# Designing a minibinder for dolichyl-phosphate beta-D-mannosyltransferase

The target was dolichyl-phosphate beta-D-mannosyltransferase from an Acidobacteriota bacterium.

Target sequence: MRPLVVIPTYNERDNLGCLIPAILDVDNRLHILVVDDASPDDTAAAVRELKAGRSGQRLFLQCRAGKLGLGSAYVHGLKWGLAEGYDFLIQMDADWSHHPRYLVTMLDLAERADFVIASRYVSGGGTLNWGAGRRLVSRYASFCSRRILGMDVADFTGGFNGWSGHVLRDIGLDGLRSDGYSVQIELKYLAHNLGYRHIEFPIVFGERRAGTSKMSASIALEACWRVWAFRLRSQTSNRRALARLKTATDTRAN

Starting binder: SKEEIKEFLIQFLATLRGLLAILEFVKRLMEYLGDDDEEEREDIEETIEKTKKMIAKVEKAIEELN

Predicted starting complex, target first:
């Protein structure tokens, strides 16, 4: 297994000094790609300093010309990882909300599933510093997403996921239409509709105390709208993709 | 088909109405408890307004398919 952790960054200089060594110390197979969107705080320079150090051969940097969005940064990094021959690609945010200790479990589960979801919402998972109202809105959104997409997934919007390389190739990363956290929903839904198996394991998400409460309800509304849009588009595209894949498989079997 | 699109919109409308009901309930609960988290209150209120606007658009789209 050749695992790559993809970390998009914009103004994350202060986080990376401790985060990158913490990730590399989890397992000596782990490589890291930082995708930096021209950070004004010179995040790229901090990465280069770490790369000059003891484990620098496992740390890589890709710089983009401007702030092009979180979703496109992940897509860029995933495509880079596939092209460089990595066979398990992990999405991870730079802000410590996704603690490196969970990578142990993710790597273990990678051999038993096609993709792995680190989940706030399965039994044993959670979120720090959420009020009761925010939890209720989030539970409704998760319930609706499960019913609408027909998937047994509790955490659709979470960005801490691991992907087998062949799953991402079959999805076709160039064909993704989403941006931001909606890319997470799109990837999970497309992988499921292609017949790939997942495992969802519990994490405690370490979010800032007040920093995202304003976005939580609006994220739930957008998730409701986006999930229906994905279902509508995917019914047409998914049938075409599955038919092409089945035809190719039958031809090879002959 | 036109009927499949209409069915999708009707189900989407039900989802939005459920979300709106929960958002309005949460807003009332925060008011009665005197919750001081102004960022969360503003997020809820803004989201209520956006949800109402989207409901109106979906209702209009369904009507145009009748």
């Amino acid at each position: 297994m050749r695992p790559l952790v993809v970390i998009p960054t914009y103004n994350e200089r202060d986080n990376l000094g401790c985060l990158i060594p913490a990730i590399l110390d989890v397992d000596n197979r782990l490589h890291i790609l930082v995708v930096d969107d021209a950070s004004p705080d010179d995040t790229a320079a901090a990465v280069r300093e770490l790369k000059a150090g003891r484990s620098g051969q496992r740390l890589f940097l890709q710089c983009r010309a401007g702030k092009l969005g979180l979703g496109s940064a992940y897509v860029h990094g995933l495509k880079w990882g596939l092209a460089e021959g990595y066979d398990f690609l992990i999405q991870m945010d730079a802000d410590w909300s996704h603690h490196p200790r969970y990578l142990v479990t993710m790597l273990d589960l990678a051999e038993r599933a096609d993709f792995v979801i680190a989940s706030r919402y399965v039994s044993g998972g959670g979120t720090l510093n959420w009020g009761a109202g925010r939890r209720l809105v989030s539970r409704y959104a998760s319930f609706c997403s499960r019913r609408i997409l027909g998937m047994d997934v509790a955490d659709f919007t979470g960005g801490f996921n691991g992907w087998s390389g062949h799953v991402l190739r079959d999805i076709g990363l160039d064909g993704l239409r989403s941006d931001g956290y909606s890319v997470q929903i799109e990837l999970k839904y497309l992988a499921h509709n292609l017949g790939y198996r997942h495992i969802e394991f519990p994490i405690v998400f370490g979010e800032r105390r007040a920093g995202t409460s304003k976005m939580s309800a609006s994220i739930a509304l957008e998730a409701c709208w986006r999930v229906w849009a994905f279902r509508l588009r995917s019914q047409t595209s998914n049938r075409r993709a599955l038919a092409r894949l089945k035809t190719a498989t039958d031809t090879r079997a002959n | 088909s036109k009927e499949e699109i209409k069915e999708f919109l009707i189900q989407f409308l039900a989802t939005l109405r459920g979300l709106l009901a929960i958002l309005e309930f949460v807003k009332r609960l925060m008011e009665y408890l005197g919750d001081d988290d102004e960022e969360e209150r503003e997020d809820i209120e803004e989201t209520i307004e956006k949800t109402k606007k989207m409901i109106a658009k979906v209702e209009k789209a369904i009507e145009e398919l009748n």

All structures and outcomes here were computed rather than measured, with each effect inferred by comparing predicted interfaces.

## Around target Arg134 and Tyr140

The first step was E40F, in binder helix 2. The starting design had no reliable docked position, so Glu40 had no assignable contacts. By the model's reckoning, the variant was a stronger binder, and it became the template for further changes. Phe40 lay against target Gly133 and Arg134, probably because glycine leaves room for a flat ring beside the arginine's aliphatic stem.

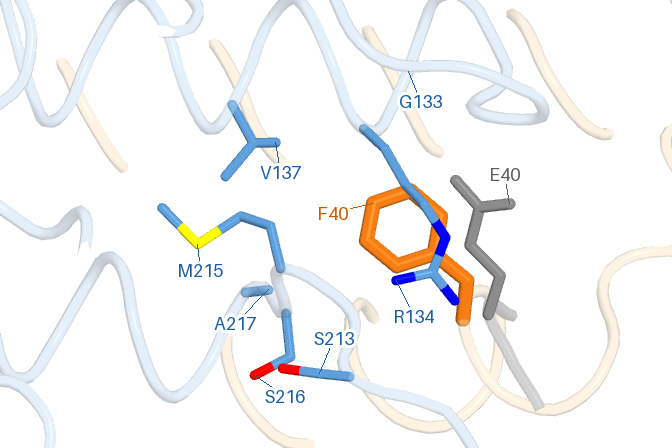
E40F near target Gly133 and Arg134, with the old side chain gray, the new one orange and target residues blue. Throughout, dashed lines are the polar contacts of just the one model drawn; the description keeps to bonds found in a majority of the models.

Step 2 was T15V/I22Q/D43E. In binder helix 1, Thr15 touched target Cys224 and hydrogen-bonded to Trp228 and, through its backbone, Tyr140; Ile22 rested on Tyr140. In helix 2, Asp43 hydrogen-bonded to target Ala217 and Ser218. In this model, the changes left the binder far worse at binding, and the template stood. No dependable complex emerged. Removing a hydroxyl, making a hydrophobic contact polar and lengthening the acid could each have contributed.

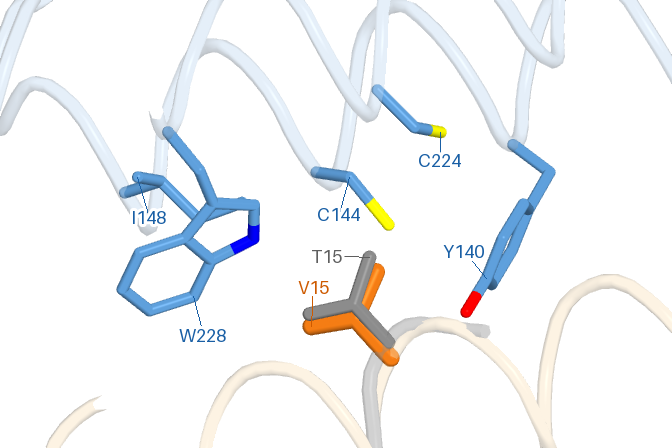
T15V near target Tyr140, Cys224 and Trp228, with the variant overlaid on the earlier pose.

Step 3 was F8L/L23R/F40L. Binder Phe8 lay on target Trp228, Arg231 and Leu232, Leu23 grazed Val137 and Ala217, and Phe40 covered Gly133 and Arg134. With these changes, predicted affinity fell sharply, and they were dropped. The model could not place the binder reliably. Losing two rings or putting a charge beside nonpolar residues might have been responsible.

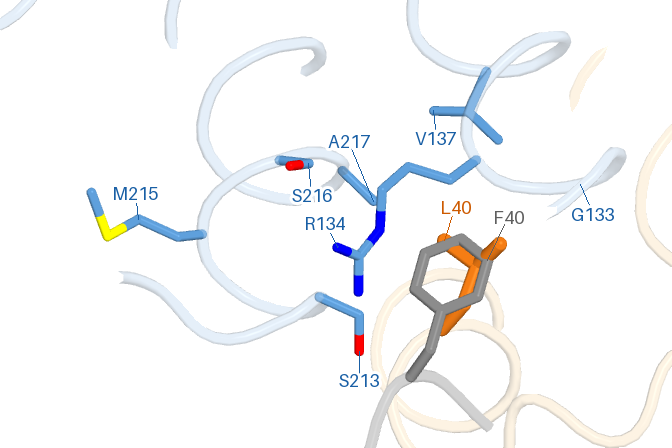
F40L near target Gly133, Arg134 and Val137.

## Target Trp228 and the helix beginning at Ser216

Step 4 was F8Q/D43W/T47I. Binder Phe8 sat on target Trp228 and its neighbors, and Asp43 bonded to Ala217 and Ser218. Thr47 touched Ala217 and Leu221 and hydrogen-bonded to the Ser218 backbone. The variant's predicted grip was far looser than the template's, so it was set aside. Its docking was uncertain, plausibly because it put a polar group on a hydrophobic patch and hydrophobic groups at hydrogen-bonding sites.

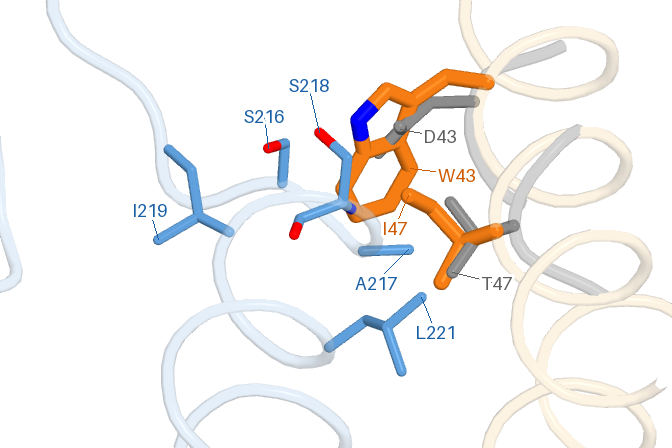
D43W/T47I near target Ala217, Ser218 and Leu221, with the variant overlaid on the earlier pose.

Step 5 was F8I/F12L/I22L, all in binder helix 1. Phe8 contacted target Trp228, Arg231 and Leu232, Phe12 contacted Trp225 and Trp228, and Ile22 contacted Tyr140. Swapped into the template, the changes did little to predicted binding and were not adopted. Ile8 kept Trp228 and Leu232, Leu12 kept both tryptophans, and Leu22 added Leu136, which binder Phe25 no longer touched. Aliphatic side chains apparently covered this surface about as well as rings.

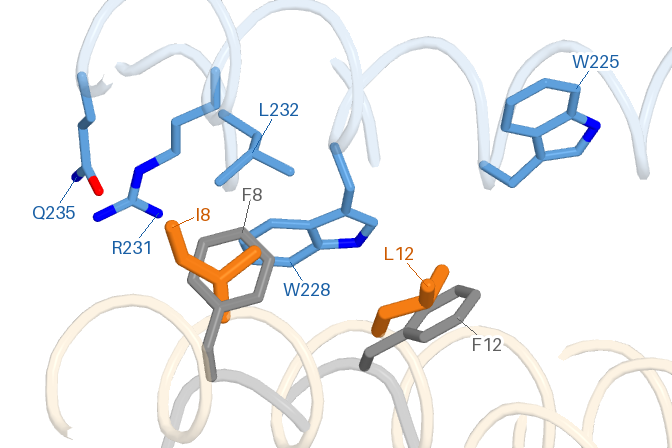
F8I/F12L near target Trp225, Trp228 and Leu232.

Step 6 was D43T alone. Binder Asp43 leaned on target Ser216 and Ala217 and hydrogen-bonded to the Ser218 side chain and the backbone of Ala217 and Ser218. By the model's reckoning, the variant was a weaker binder, and Asp43 stayed. No convincing complex formed. Backbone NH groups are exposed at the start of a helix, and a carboxylate probably satisfied them better than threonine's hydroxyl could.

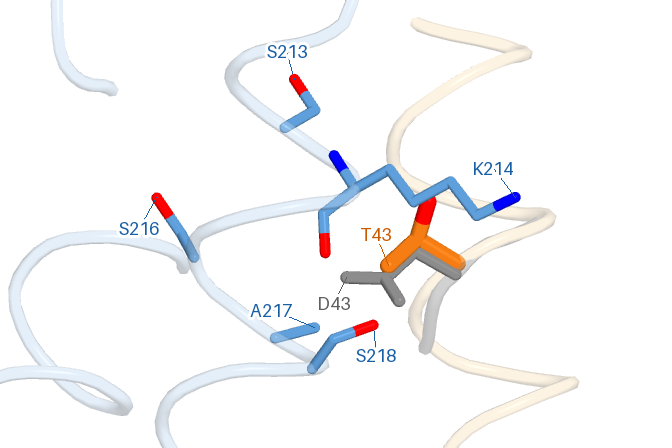
D43T near target Ser216, Ala217 and Ser218.

## The middle of binder helix 1

Step 7 was L19T. Binder Leu19 touched target Tyr140 and Leu221, and its backbone hydrogen-bonded to Tyr140. In this model, the change left the binder about as good at binding, and it was not kept. Thr19 no longer reached Leu221 but made an additional hydrogen bond to Tyr140, while binder Thr51 picked up Leu221. The gains may have offset the lost packing.

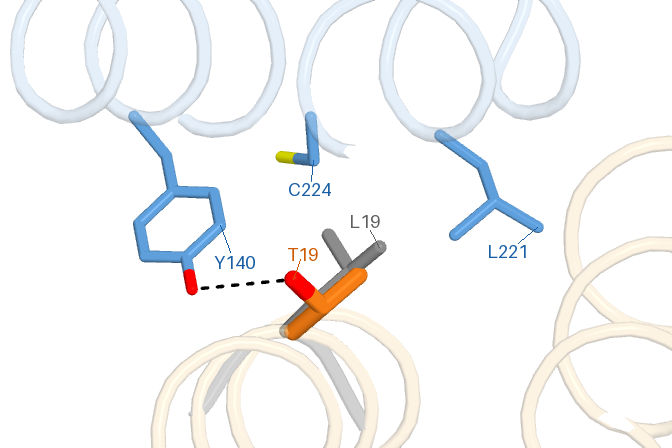
L19T near target Tyr140 and Leu221, with the old binder overlaid on the new pose.

Step 8 was Q11G, at a binder glutamine that rested on target Trp228. With this change, predicted affinity rose, and the variant became the template. Gly11 only brushed Trp228. The contacts did not explain the gain, especially as glycine usually destabilizes helices, although removing the side chain might have relieved crowding.

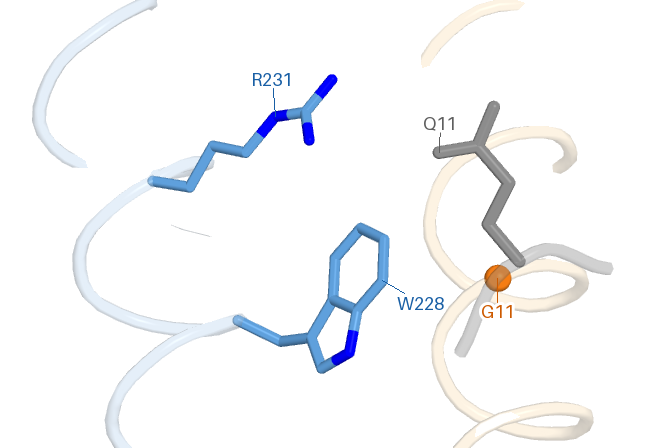
Q11G near target Trp228 and Arg231.

## Binder helix 2 and the ends of helix 1

Step 9 was D43I. In this template, binder Asp43 still touched target Ser216 and bonded to the backbone of Ala217 and Ser218. The variant's modelled grip was much looser, and the change was discarded. The binder had no reliable placement. Isoleucine's side chain cannot hydrogen-bond, so it would presumably have left those backbone groups without a partner.

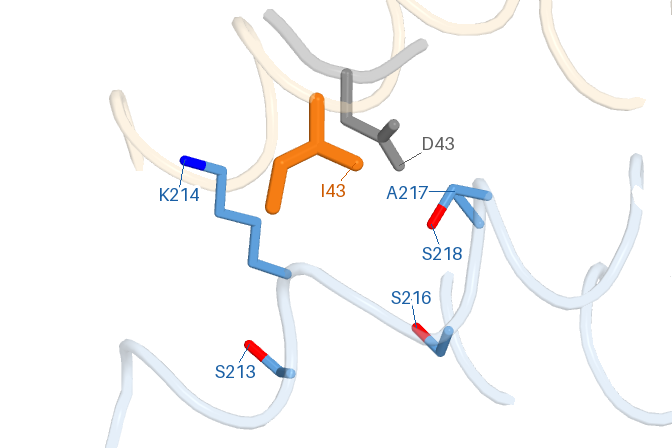
D43I near target Ser216, Ala217 and Ser218.

Step 10 was E4L/I22L/K50R. Binder Glu4, early in helix 1, had no consistent partner, Ile22 touched target Val137 and Tyr140, and Lys50 in helix 2 skimmed Leu221. Swapped into the template, the changes boosted predicted binding, and all were carried forward. Leu4 met Leu232 and Gln235, Leu22 added Leu136, and Arg50 settled against Leu221. Broader nonpolar contact was the likely reason, though no single change could be credited.

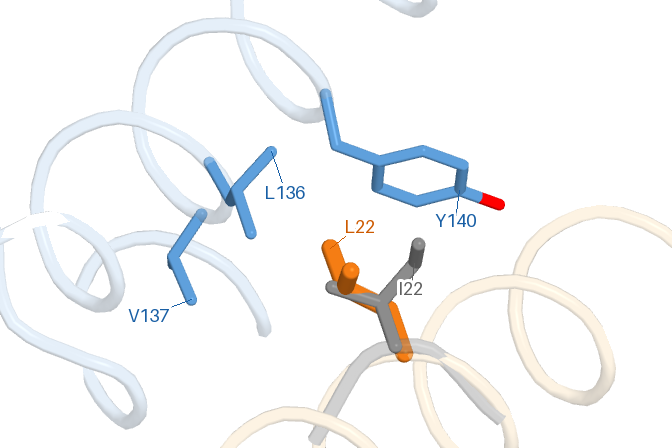
I22L near target Leu136, Val137 and Tyr140.

Step 11 was D37W/E39Y/D43W. Asp37, in the binder's loop, formed a salt bridge with target Arg134. Glu39 in helix 2 grazed Ala210 and Gly211, and Asp43 bonded to Ala217 and Ser218. By the model's reckoning, the variant was a far weaker binder, and the template stood. No trustworthy complex was found. Bulky rings could replace neither the salt bridge nor the carboxylate's hydrogen bonds, and the earlier single changes suggested that losing Asp43 might have been enough.

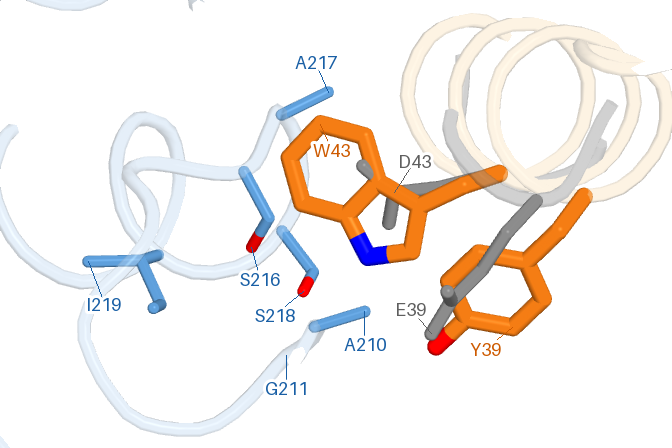
D43W/E39Y near target Ala210, Gly211, Ala217 and Ser218, with the variant overlaid on the earlier pose.

Step 12 was M54I, at a methionine in binder helix 2 that lay on target Leu221. In this model, the change left the binder essentially no better or worse at binding, and Met54 was retained. Ile54 also touched Leu221, and binder Leu4 gained a contact with target Arg239. Either hydrophobic side chain seemed adequate.

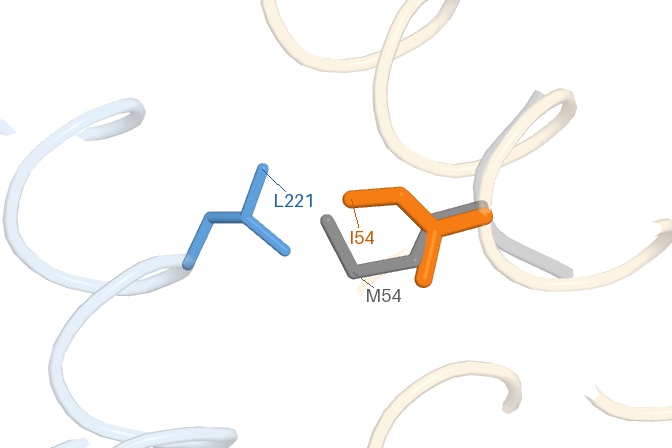
M54I beside target Leu221.

## The face bearing target Trp225 and Trp228

Step 13 was F8I/F12L/E39A. Binder Phe8 contacted target Trp228, Arg231, Leu232 and Gln235, Phe12 contacted Cys224 and both tryptophans, and Glu39 lightly touched Ala210 and Gly211. With these changes, computed affinity rose, and the variant became the template. Ile8 lost Gln235, Leu12 lost Cys224, and Ala39 had no regular partner. Elsewhere, binder Met54 reached target Trp225, and Leu23 shifted from Ala217 to Val137. The helices may have seated better, but F8I/F12L had been part of a neutral variant in step 5, so the gain could have depended on E39A or on the changes adopted since.

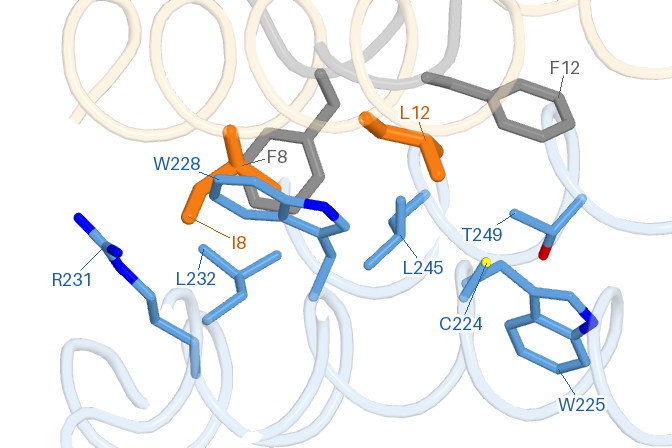
F8I/F12L near target Trp225, Trp228, Arg231 and Leu232.

Step 14 was L12Q/L22F/F40K. Binder Leu12 lay on target Trp225 and Trp228, Leu22 on Leu136, Val137 and Tyr140, and Phe40 on Gly133, Arg134 and Ser216. The variant's predicted grip was far looser, and it was abandoned. The model settled on no clear arrangement. Glutamine may have suited the tryptophans poorly, phenylalanine may have crowded its site, and lysine would have brought like charge close to Arg134.

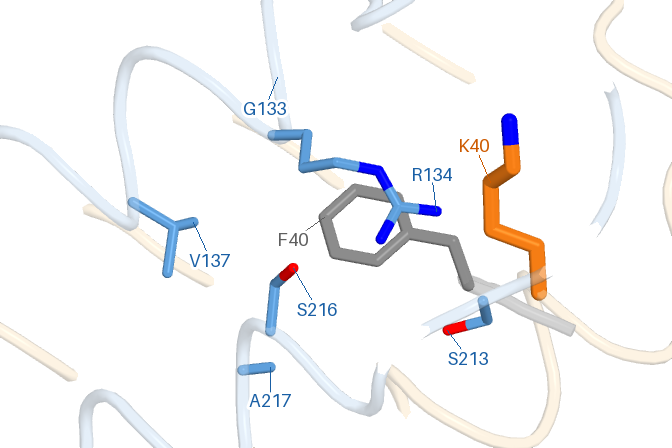
F40K near target Gly133, Arg134 and Ser216, with the variant overlaid on the earlier pose.

Step 15 was I5P/L9Y/T15S, all in binder helix 1. Ile5 and Leu9 made only glancing contacts around target Arg244 and Leu245, while Thr15 touched Cys144 and Cys224 and bonded to Tyr140 and Trp228. Swapped into the template, the changes impaired predicted binding and were left out. Pro5 touched Ala241, and Tyr9 hydrogen-bonded to the backbone of Ala241 and Leu245. Ser15 kept its hydrogen bonds but lost both cysteine contacts. That loss, or strain from a proline in the helix, may have outweighed the new bonds.

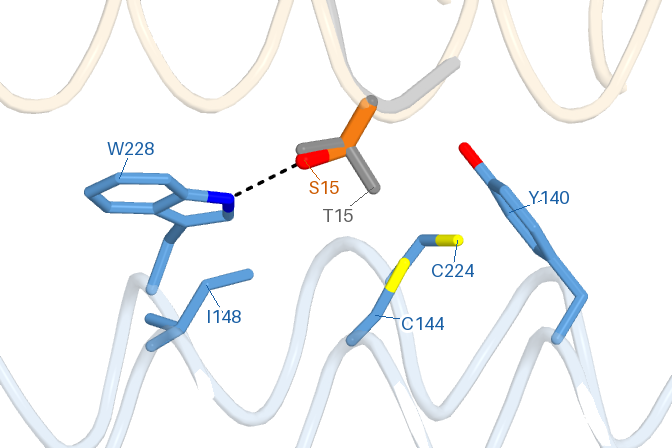
T15S near target Tyr140, Cys144, Cys224 and Trp228.

## What the target asks of a binder

The best design was the template from step 13, carrying E4L/F8I/Q11G/F12L/I22L/E39A/E40F/K50R. It had a confidently modelled interface and was predicted to bind far better than the starting design.

Final binder: SKELIKEILIGLLATLRGLLALLEFVKRLMEYLGDDDEAFREDIEETIERTKKMIAKVEKAIEELN

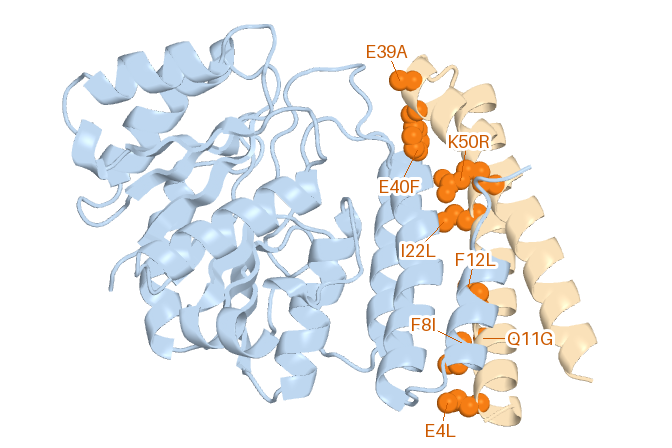
The whole final complex, with the target pale blue, the binder pale orange and side chains that differ from the start as orange spheres.

The predictions favored a hydrophobic stripe along binder helix 1: Leu4, Ile8 and Leu12 against target Leu232, Trp228 and Trp225, and Leu22 against Leu136, Val137 and Tyr140. Between them, binder Thr15 combined hydrogen bonding with cysteine packing, position 19 accepted leucine or threonine, and glycine was preferred to glutamine at position 11.

In the binder's loop and helix 2, the predictions favored Phe40 over target Gly133 and Arg134, with Asp37 pairing with that arginine. The clearest requirement was binder Asp43, bonded to the target backbone from Ser216 to Ser218, since every variant that replaced it fared worse. Binder Thr47 also bonded to Ser218 and joined Arg50, Thr51 and Met54 around target Leu221.

The predictions argued most directly against threonine or isoleucine at binder position 43. Polar residues at positions 8, 12 and 22, positive charges at 23 and 40, and proline in helix 1 also looked worth avoiding, although each was tested only alongside other changes.